# Designing a minibinder for a PC4 C-terminal domain protein

The target is a transcriptional coactivator p15 (PC4) C-terminal domain-containing protein from unclassified Candidatus Margulisiibacteriota.

Target sequence: MSDNQIKEIGFIEKNNKSRYVVTTTEWRNNHYFDIREYYVDDGDEWKPTKKGVRLSVEFLPELMDMLKKVEIDTKVKKE

Starting binder sequence: SEKRRVVEALKRLYREGRESGKPSSDELVEIASDILRGYFSSRQVDFFYINAMSGDVSVEEFEALLEDILKAAEQ

Backbone model:
């Protein structure tokens, strides 16, 4: 069912056992953005952890504006 | 079915936990997710986890998530 779909947008490697994964879901007529730490165990299966946040997609424009500001600062602090 | 029996057991577990206040909702979701991985695909369990771990979901929401993954598995 399309209403129960999880869509993986992408991930960022944190270390060899851990990733930050961006997903979207749709459930009960609501659309959600989620960024969350996943870990891999001995079975090579990536599993979500409680370290993350789910937001309604209506907040994404504000989040993206803030993230643009962070990108500038991280380039300056490479030392 | 075995999937149905697991779902009904997890519903009871969550209801009783919410009524007693122990363990916490987050702990109950972790327990449920671990159990569900033995019976459902990782994609279905991840969908359940992400939506249930959104914080203090009601008994009705928890039950609805379980029914939705069960219906998908039986399709």
């Amino acid at each position: 069912m399309s209403d129960n779909q999880i869509k993986e947008i992408g991930f960022i490697e944190k270390n060899n056992k851990s990733r930050y994964v961006v997903t979207t879901t749709e459930w009960r007529n609501n659309h959600y953005f989620d960024i969350r730490e996943y870990y891999v165990d001995d079975g090579d299966e990536w599993k979500p952890t409680k370290k993350g946040v789910r937001l309604s997609v209506e907040f994404l424009p504000e989040l993206m504006d803030m993230l643009k500001k962070v990108e500038i600062d991280t380039k300056v602090k490479k030392e | 079915s075995e999937k149905r029996r697991v779902v009904e057991a997890l519903k009871r577990l969550y209801r009783e936990g919410r009524e007693s206040g122990k363990p916490s909702s987050d702990e109950l979701v972790e327990i449920a997710s671990d159990i569900l991985r033995g019976y459902f695909s990782s994609r279905q369990v991840d969908f359940f986890y992400i939506n249930a771990m959104s914080g203090d979901v009601s008994v009705e929401e928890f039950e609805a998530l379980l029914e939705d993954i069960l219906k998908a598995a039986e399709q």

Every structure and every effect on binding described here is a computational prediction, not a measurement.

## L65R

Problem: What happens when arginine replaces the binder's Leu65, in helix 4?

Solution: By the model, the variant is less likely to bind, so leucine stays. Both side chains pack against the target's Trp27, but a charged one may be a poorer partner for this ring. The binder's Arg43 and Ser54 also lose hydrogen bonds to the target.

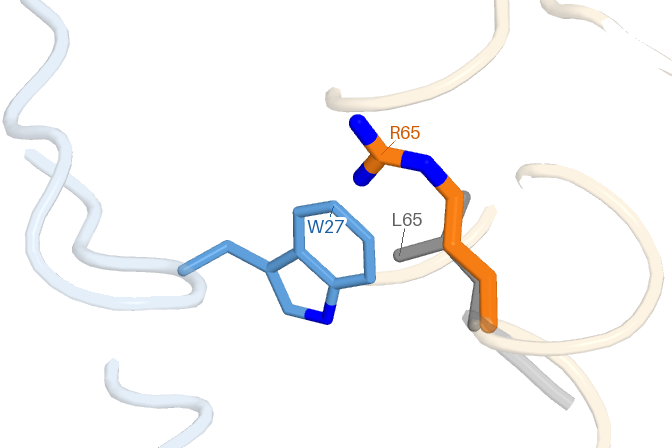
L65R beside the target's Trp27, with the old side chain gray, the new one orange and target residues blue. Throughout, dashed lines are the polar contacts of just the one model drawn; some don't hold up in repeat predictions, and the text doesn't count them.

## N51H

Problem: How does histidine fare in place of Asn51, in the binder's helix 3?

Solution: The model rates this variant more likely to bind, and it becomes the parent sequence. Asn51 only hydrogen-bonds to the target's Arg54. His51 hydrogen-bonds to the target's Thr25, keeps a bond to Arg54 through its own backbone, and packs against both, as well as Trp27 and Tyr32. A polar ring plausibly suits this mix of polar and aromatic neighbors, although the binder's Ser54 loses contact with Arg54.

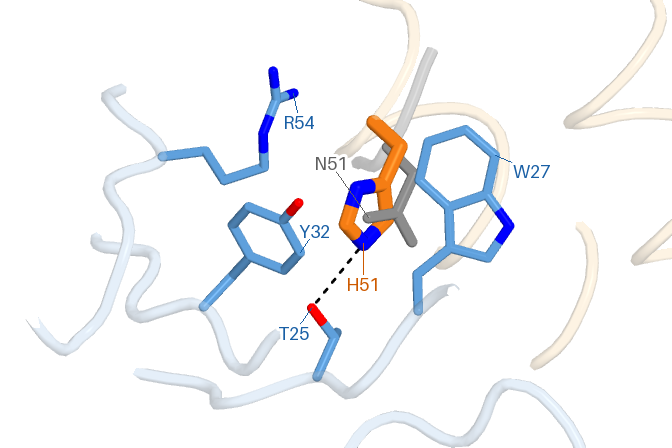
N51H with the target's Thr25, Trp27, Tyr32 and Arg54.

## A64L

Problem: What does leucine do in place of Ala64, in the binder's helix 4?

Solution: The modelled likelihood of binding is about the same, and alanine is retained. Ala64 only grazes the target's Trp27 and Arg28, whereas Leu64 rests against Arg28. Packing on a flexible loop arginine may be worth little.

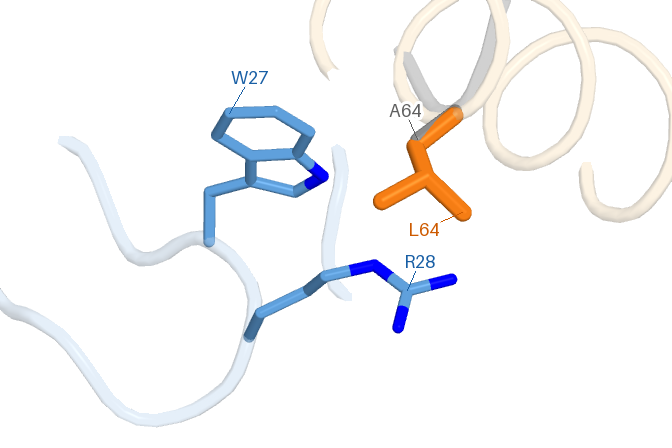
A64L near the target's Trp27 and Arg28.

## Y49Q

Problem: What follows when the binder's Tyr49, in helix 3, becomes glutamine?

Solution: The variant is about as likely to bind as the parent sequence, by the model, and is set aside. Tyr49 lies along the target's Pro48, Thr49 and Lys50 and hydrogen-bonds to the Lys50 backbone. Gln49 keeps only the Pro48 contact. New packing by the binder's Met53 on Thr49, and by its Ser54 on the target's Arg54, may compensate.

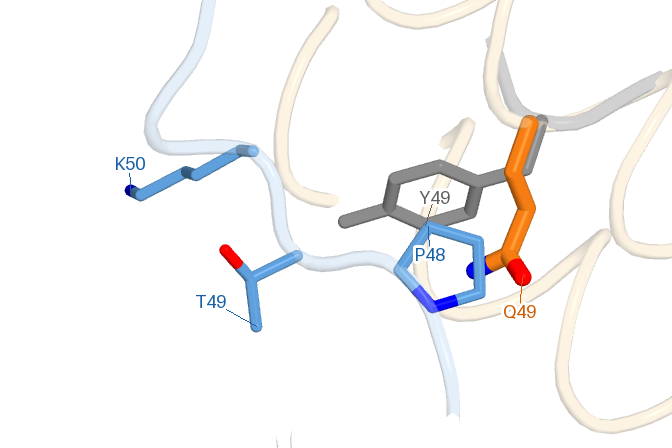
Y49Q alongside the target's Pro48, Thr49 and Lys50.

## D46L

Problem: How does the binder respond to leucine at Asp46, in helix 3?

Solution: The model finds it no more or less likely to bind, so the parent sequence stands. Asp46 packs on the target's Pro48, and Leu46 reaches Ile6 and Tyr38 as well. Leucine looks suited to these largely nonpolar neighbors, and the contacts do not clearly explain the lack of gain.

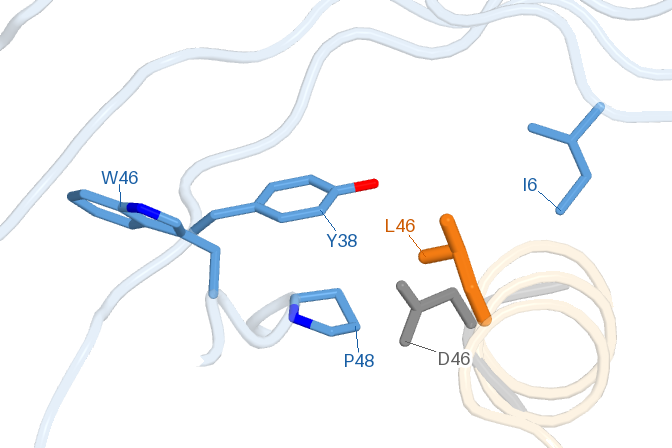
D46L with the target's Ile6, Tyr38, Trp46 and Pro48.

## A64S

Problem: What is the effect of serine at the binder's Ala64?

Solution: Binding is about equally likely in the model, and alanine remains. The serine hydroxyl hydrogen-bonds to the target's Arg28, which alanine only brushes. Water probably competes for this bond, and neither packing nor hydrogen bonding to Arg28 from this position brings a predicted benefit.

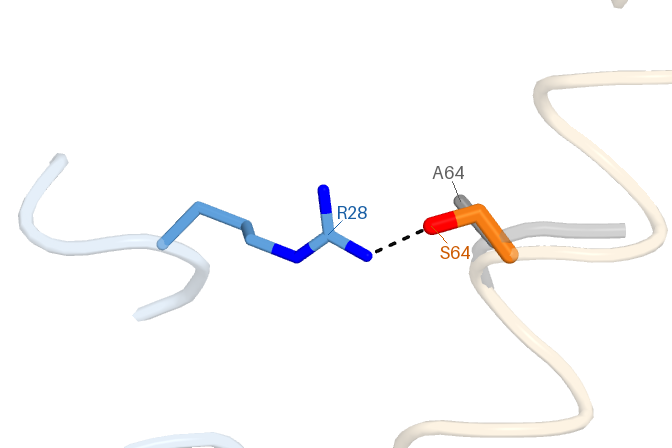
A64S next to the target's Arg28.

## D46F

Problem: What happens with phenylalanine in place of the binder's Asp46?

Solution: This variant is less likely to bind, by the model, and is dropped. Phe46 keeps the contact with the target's Pro48 and adds Glu45 and Lys47 in the same loop, rather than packing on Ile6 and Tyr38. The binder's Arg37 loses its salt bridge to Glu45. The ring may be too bulky to fit without disturbing its surroundings.

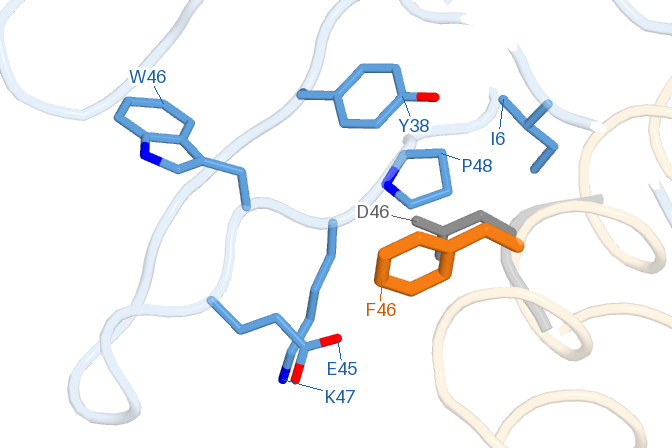
D46F with the target's Ile6, Tyr38 and loop residues Glu45 to Pro48.

## D46W

Problem: And how does tryptophan fare at the binder's Asp46?

Solution: The model judges the variant less likely to bind, leaving the parent sequence in place. Where aspartate touches only the target's Pro48, tryptophan also packs on Ile6 and Tyr38 and hydrogen-bonds to Tyr38. However, the binder's Arg37 loses contact with the target's Glu45 and Lys47. As with phenylalanine, crowding is a plausible cause, and added contacts do not guarantee a better fit.

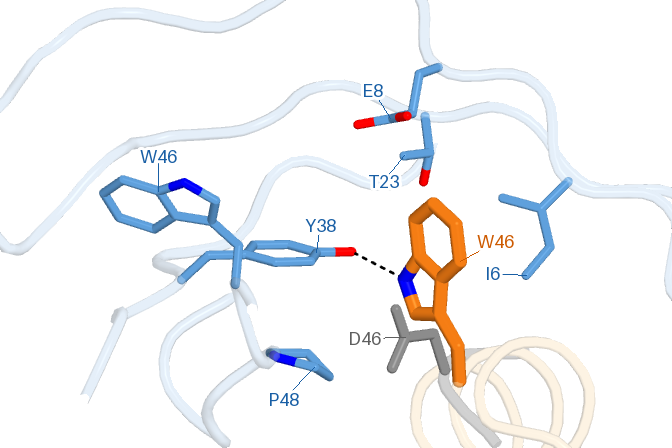
D46W among the target's Ile6, Glu8, Thr23, Tyr38, Trp46 and Pro48.

## F47S

Problem: What does serine do in place of Phe47, in the binder's helix 3?

Solution: It makes the binder less likely to bind, by the model, so phenylalanine stays. Phe47 nestles against the target's Asn4, Ile6, Thr25 and Trp27. Ser47 gives up all that packing for a hydrogen bond to the Asn4 backbone, probably a poor exchange for burying a large nonpolar ring.

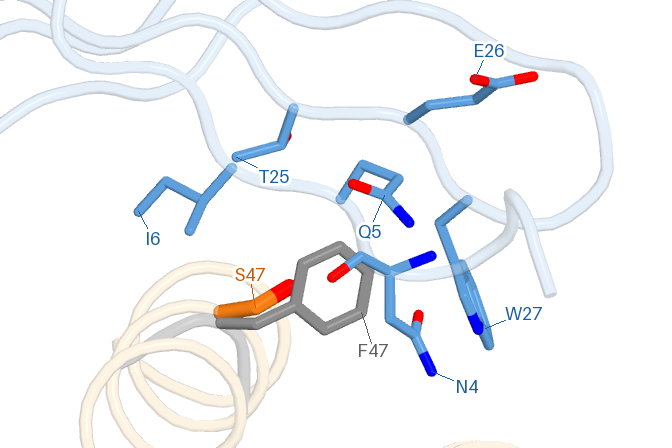
F47S with the target's Asn4 to Ile6 and Thr25 to Trp27.

## S42H

Problem: What comes of replacing the binder's Ser42, in helix 3, with histidine?

Solution: The predicted chance of binding is essentially unchanged, and serine is kept. Both residues hydrogen-bond to the target's Glu45, and histidine also packs against it. Either side chain seems an adequate partner for this carboxylate.

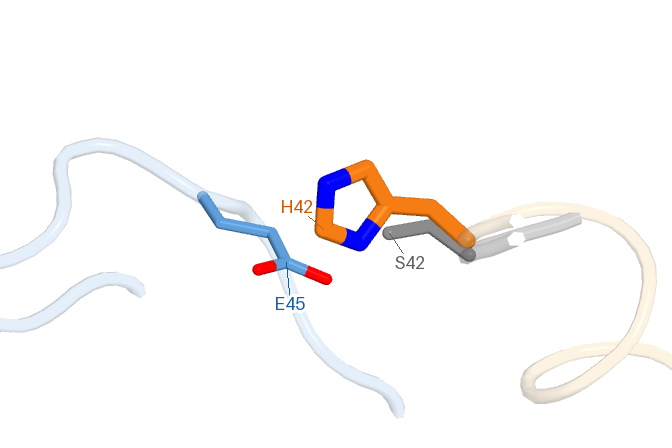
S42H beside the target's Glu45.

## E61D

Problem: How does aspartate compare with Glu61, in the binder's helix 4?

Solution: By the model, the variant is about as likely to bind, and it is not carried forward. In the parent sequence, Glu61 makes only glancing contact with the target's Trp27. The shorter Asp61 forms a salt bridge with the target's Arg28, but exposure to water may leave this charge pair little net value.

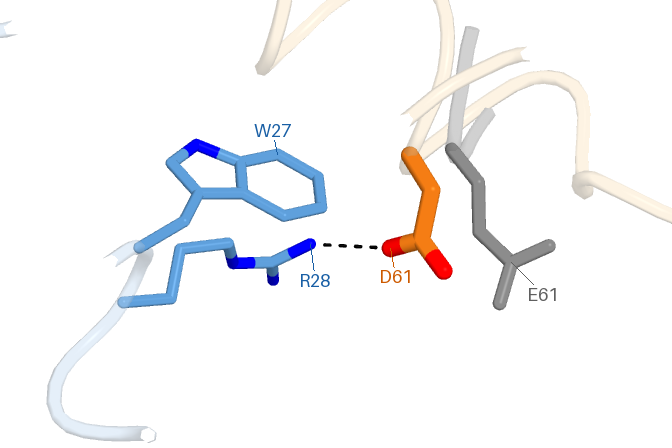
E61D near the target's Trp27 and Arg28.

## F47Q

Problem: What happens when glutamine takes the place of the binder's Phe47?

Solution: The variant is far less likely to bind, by the model, and is discarded. Gln47 touches the target's Gln5 and Ile6 and hydrogen-bonds to the Glu26 backbone, but loses phenylalanine's packing on Asn4, Thr25 and Trp27. Backbone hydrogen bonds from the binder's Ile50, His51 and Asp68 also disappear. Together with serine, this suggests that the site needs nonpolar bulk, though the contacts do not settle why glutamine costs more.

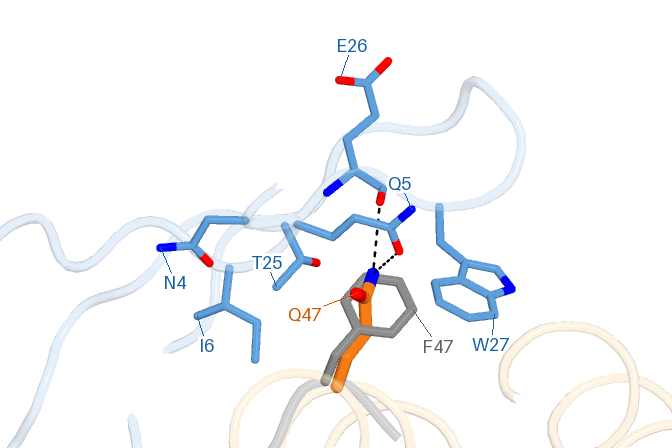
F47Q with the target's Asn4 to Ile6 and Thr25 to Trp27.

## L65K

Problem: What is the effect of lysine at the binder's Leu65?

Solution: Binding becomes less likely in the model, so leucine is retained. Lys65 still lies against the target's Trp27, but the binder's His51 no longer packs on that ring. Both lysine and arginine preserve the direct contact yet fare worse, which suggests that this spot prefers a compact hydrophobic side chain to a long, positive one.

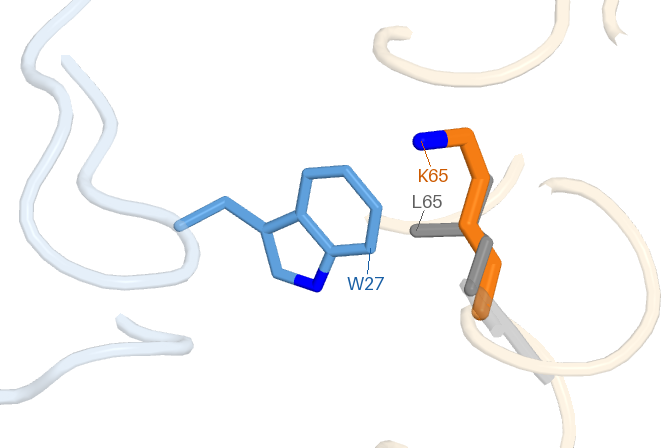
L65K beside the target's Trp27.

## D46T

Problem: How does threonine fare in place of the binder's Asp46?

Solution: This variant is more likely to bind, by the model, and becomes the parent sequence. Aspartate packs on the target's Pro48, while threonine packs on Ile6 and Tyr38. Nearby, the binder's His51 hydrogen-bonds to the target's Arg54 through its side chain instead of its backbone. Threonine may be small enough to meet the nonpolar patch without crowding it. Leucine reaches the same patch with no gain, so size or shape probably matters beyond removing the charge.

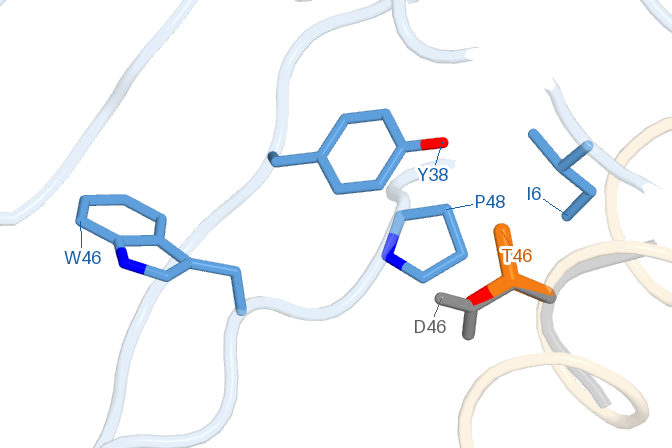
D46T with the target's Ile6, Tyr38, Trp46 and Pro48.

## D68N

Problem: What follows when Asp68, in the binder's helix 4, becomes asparagine?

Solution: The model makes this variant more likely to bind, so it is the new parent sequence. Asp68 hydrogen-bonds to the target's Trp27, whereas Asn68 packs on Trp27 and Asp3 and hydrogen-bonds to Asn4. Along the same helix, the binder's Glu60 gains a salt bridge to the target's Arg28, Glu61 hydrogen-bonds to Trp27, and Ala64 packs on that ring. Removing a negative charge near Asp3 may let the helix settle more snugly.

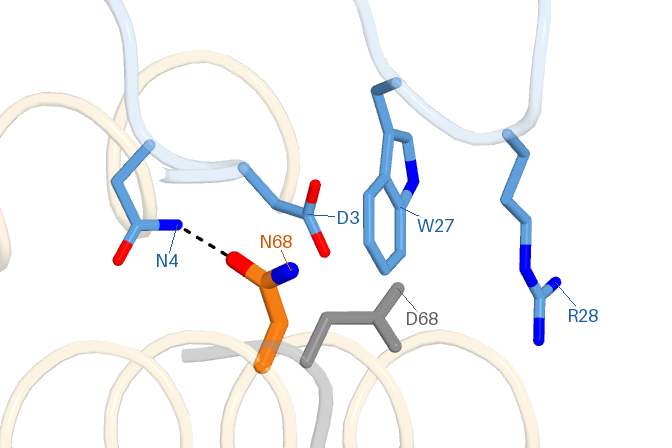
D68N with the target's Asp3, Asn4, Trp27 and Arg28.

## R37Q

Problem: What does glutamine do in place of Arg37, in the binder's helix 2?

Solution: It leaves the modelled likelihood of binding about where it is, and arginine stays. Arg37 forms a salt bridge with the target's Glu45 but also lies against the like-charged Lys47. Gln37 trades both for a hydrogen bond to Lys47, so the lost attraction and relieved repulsion may roughly cancel.

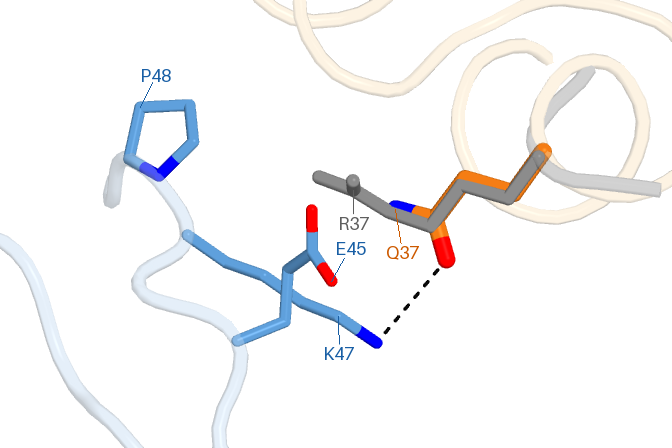
R37Q near the target's Glu45, Lys47 and Pro48.

## The final design

The best design carries D46T+N51H+D68N. By the model, it is far more likely to bind than the starting binder, and its interface is predicted with confidence.

Final binder sequence: SEKRRVVEALKRLYREGRESGKPSSDELVEIASDILRGYFSSRQVTFFYIHAMSGDVSVEEFEALLENILKAAEQ

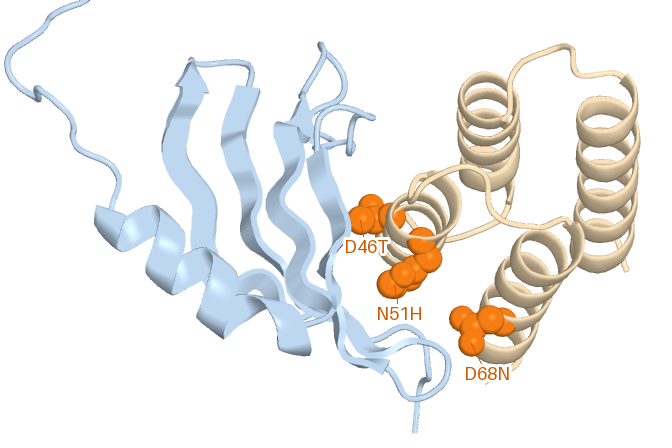
The whole final complex, with the target pale blue, the binder pale orange and the side chains that differ from the start as orange spheres.

## What this target wants from a binder

The predictions favor a binder whose helices 3 and 4 gather around the target's Trp27 and the nearby Ile6 and Thr25. Binder position 47 is best served by phenylalanine, with polar serine and especially glutamine disfavored. Position 65 favors hydrophobic leucine over arginine or lysine. At position 51, histidine combines packing on the target's Trp27 and Tyr32 with hydrogen bonds to Thr25 and Arg54.

Small, neutral side chains are preferred to aspartate at binder positions 46 and 68: threonine against the target's Ile6 and Tyr38, and asparagine beside its Asp3, Asn4 and Trp27. The predictions argue against large aromatic rings at position 46. Binder positions 37, 42, 49, 61 and 64 tolerate the replacements tried, but their new contacts with the target's loops bring no predicted gain.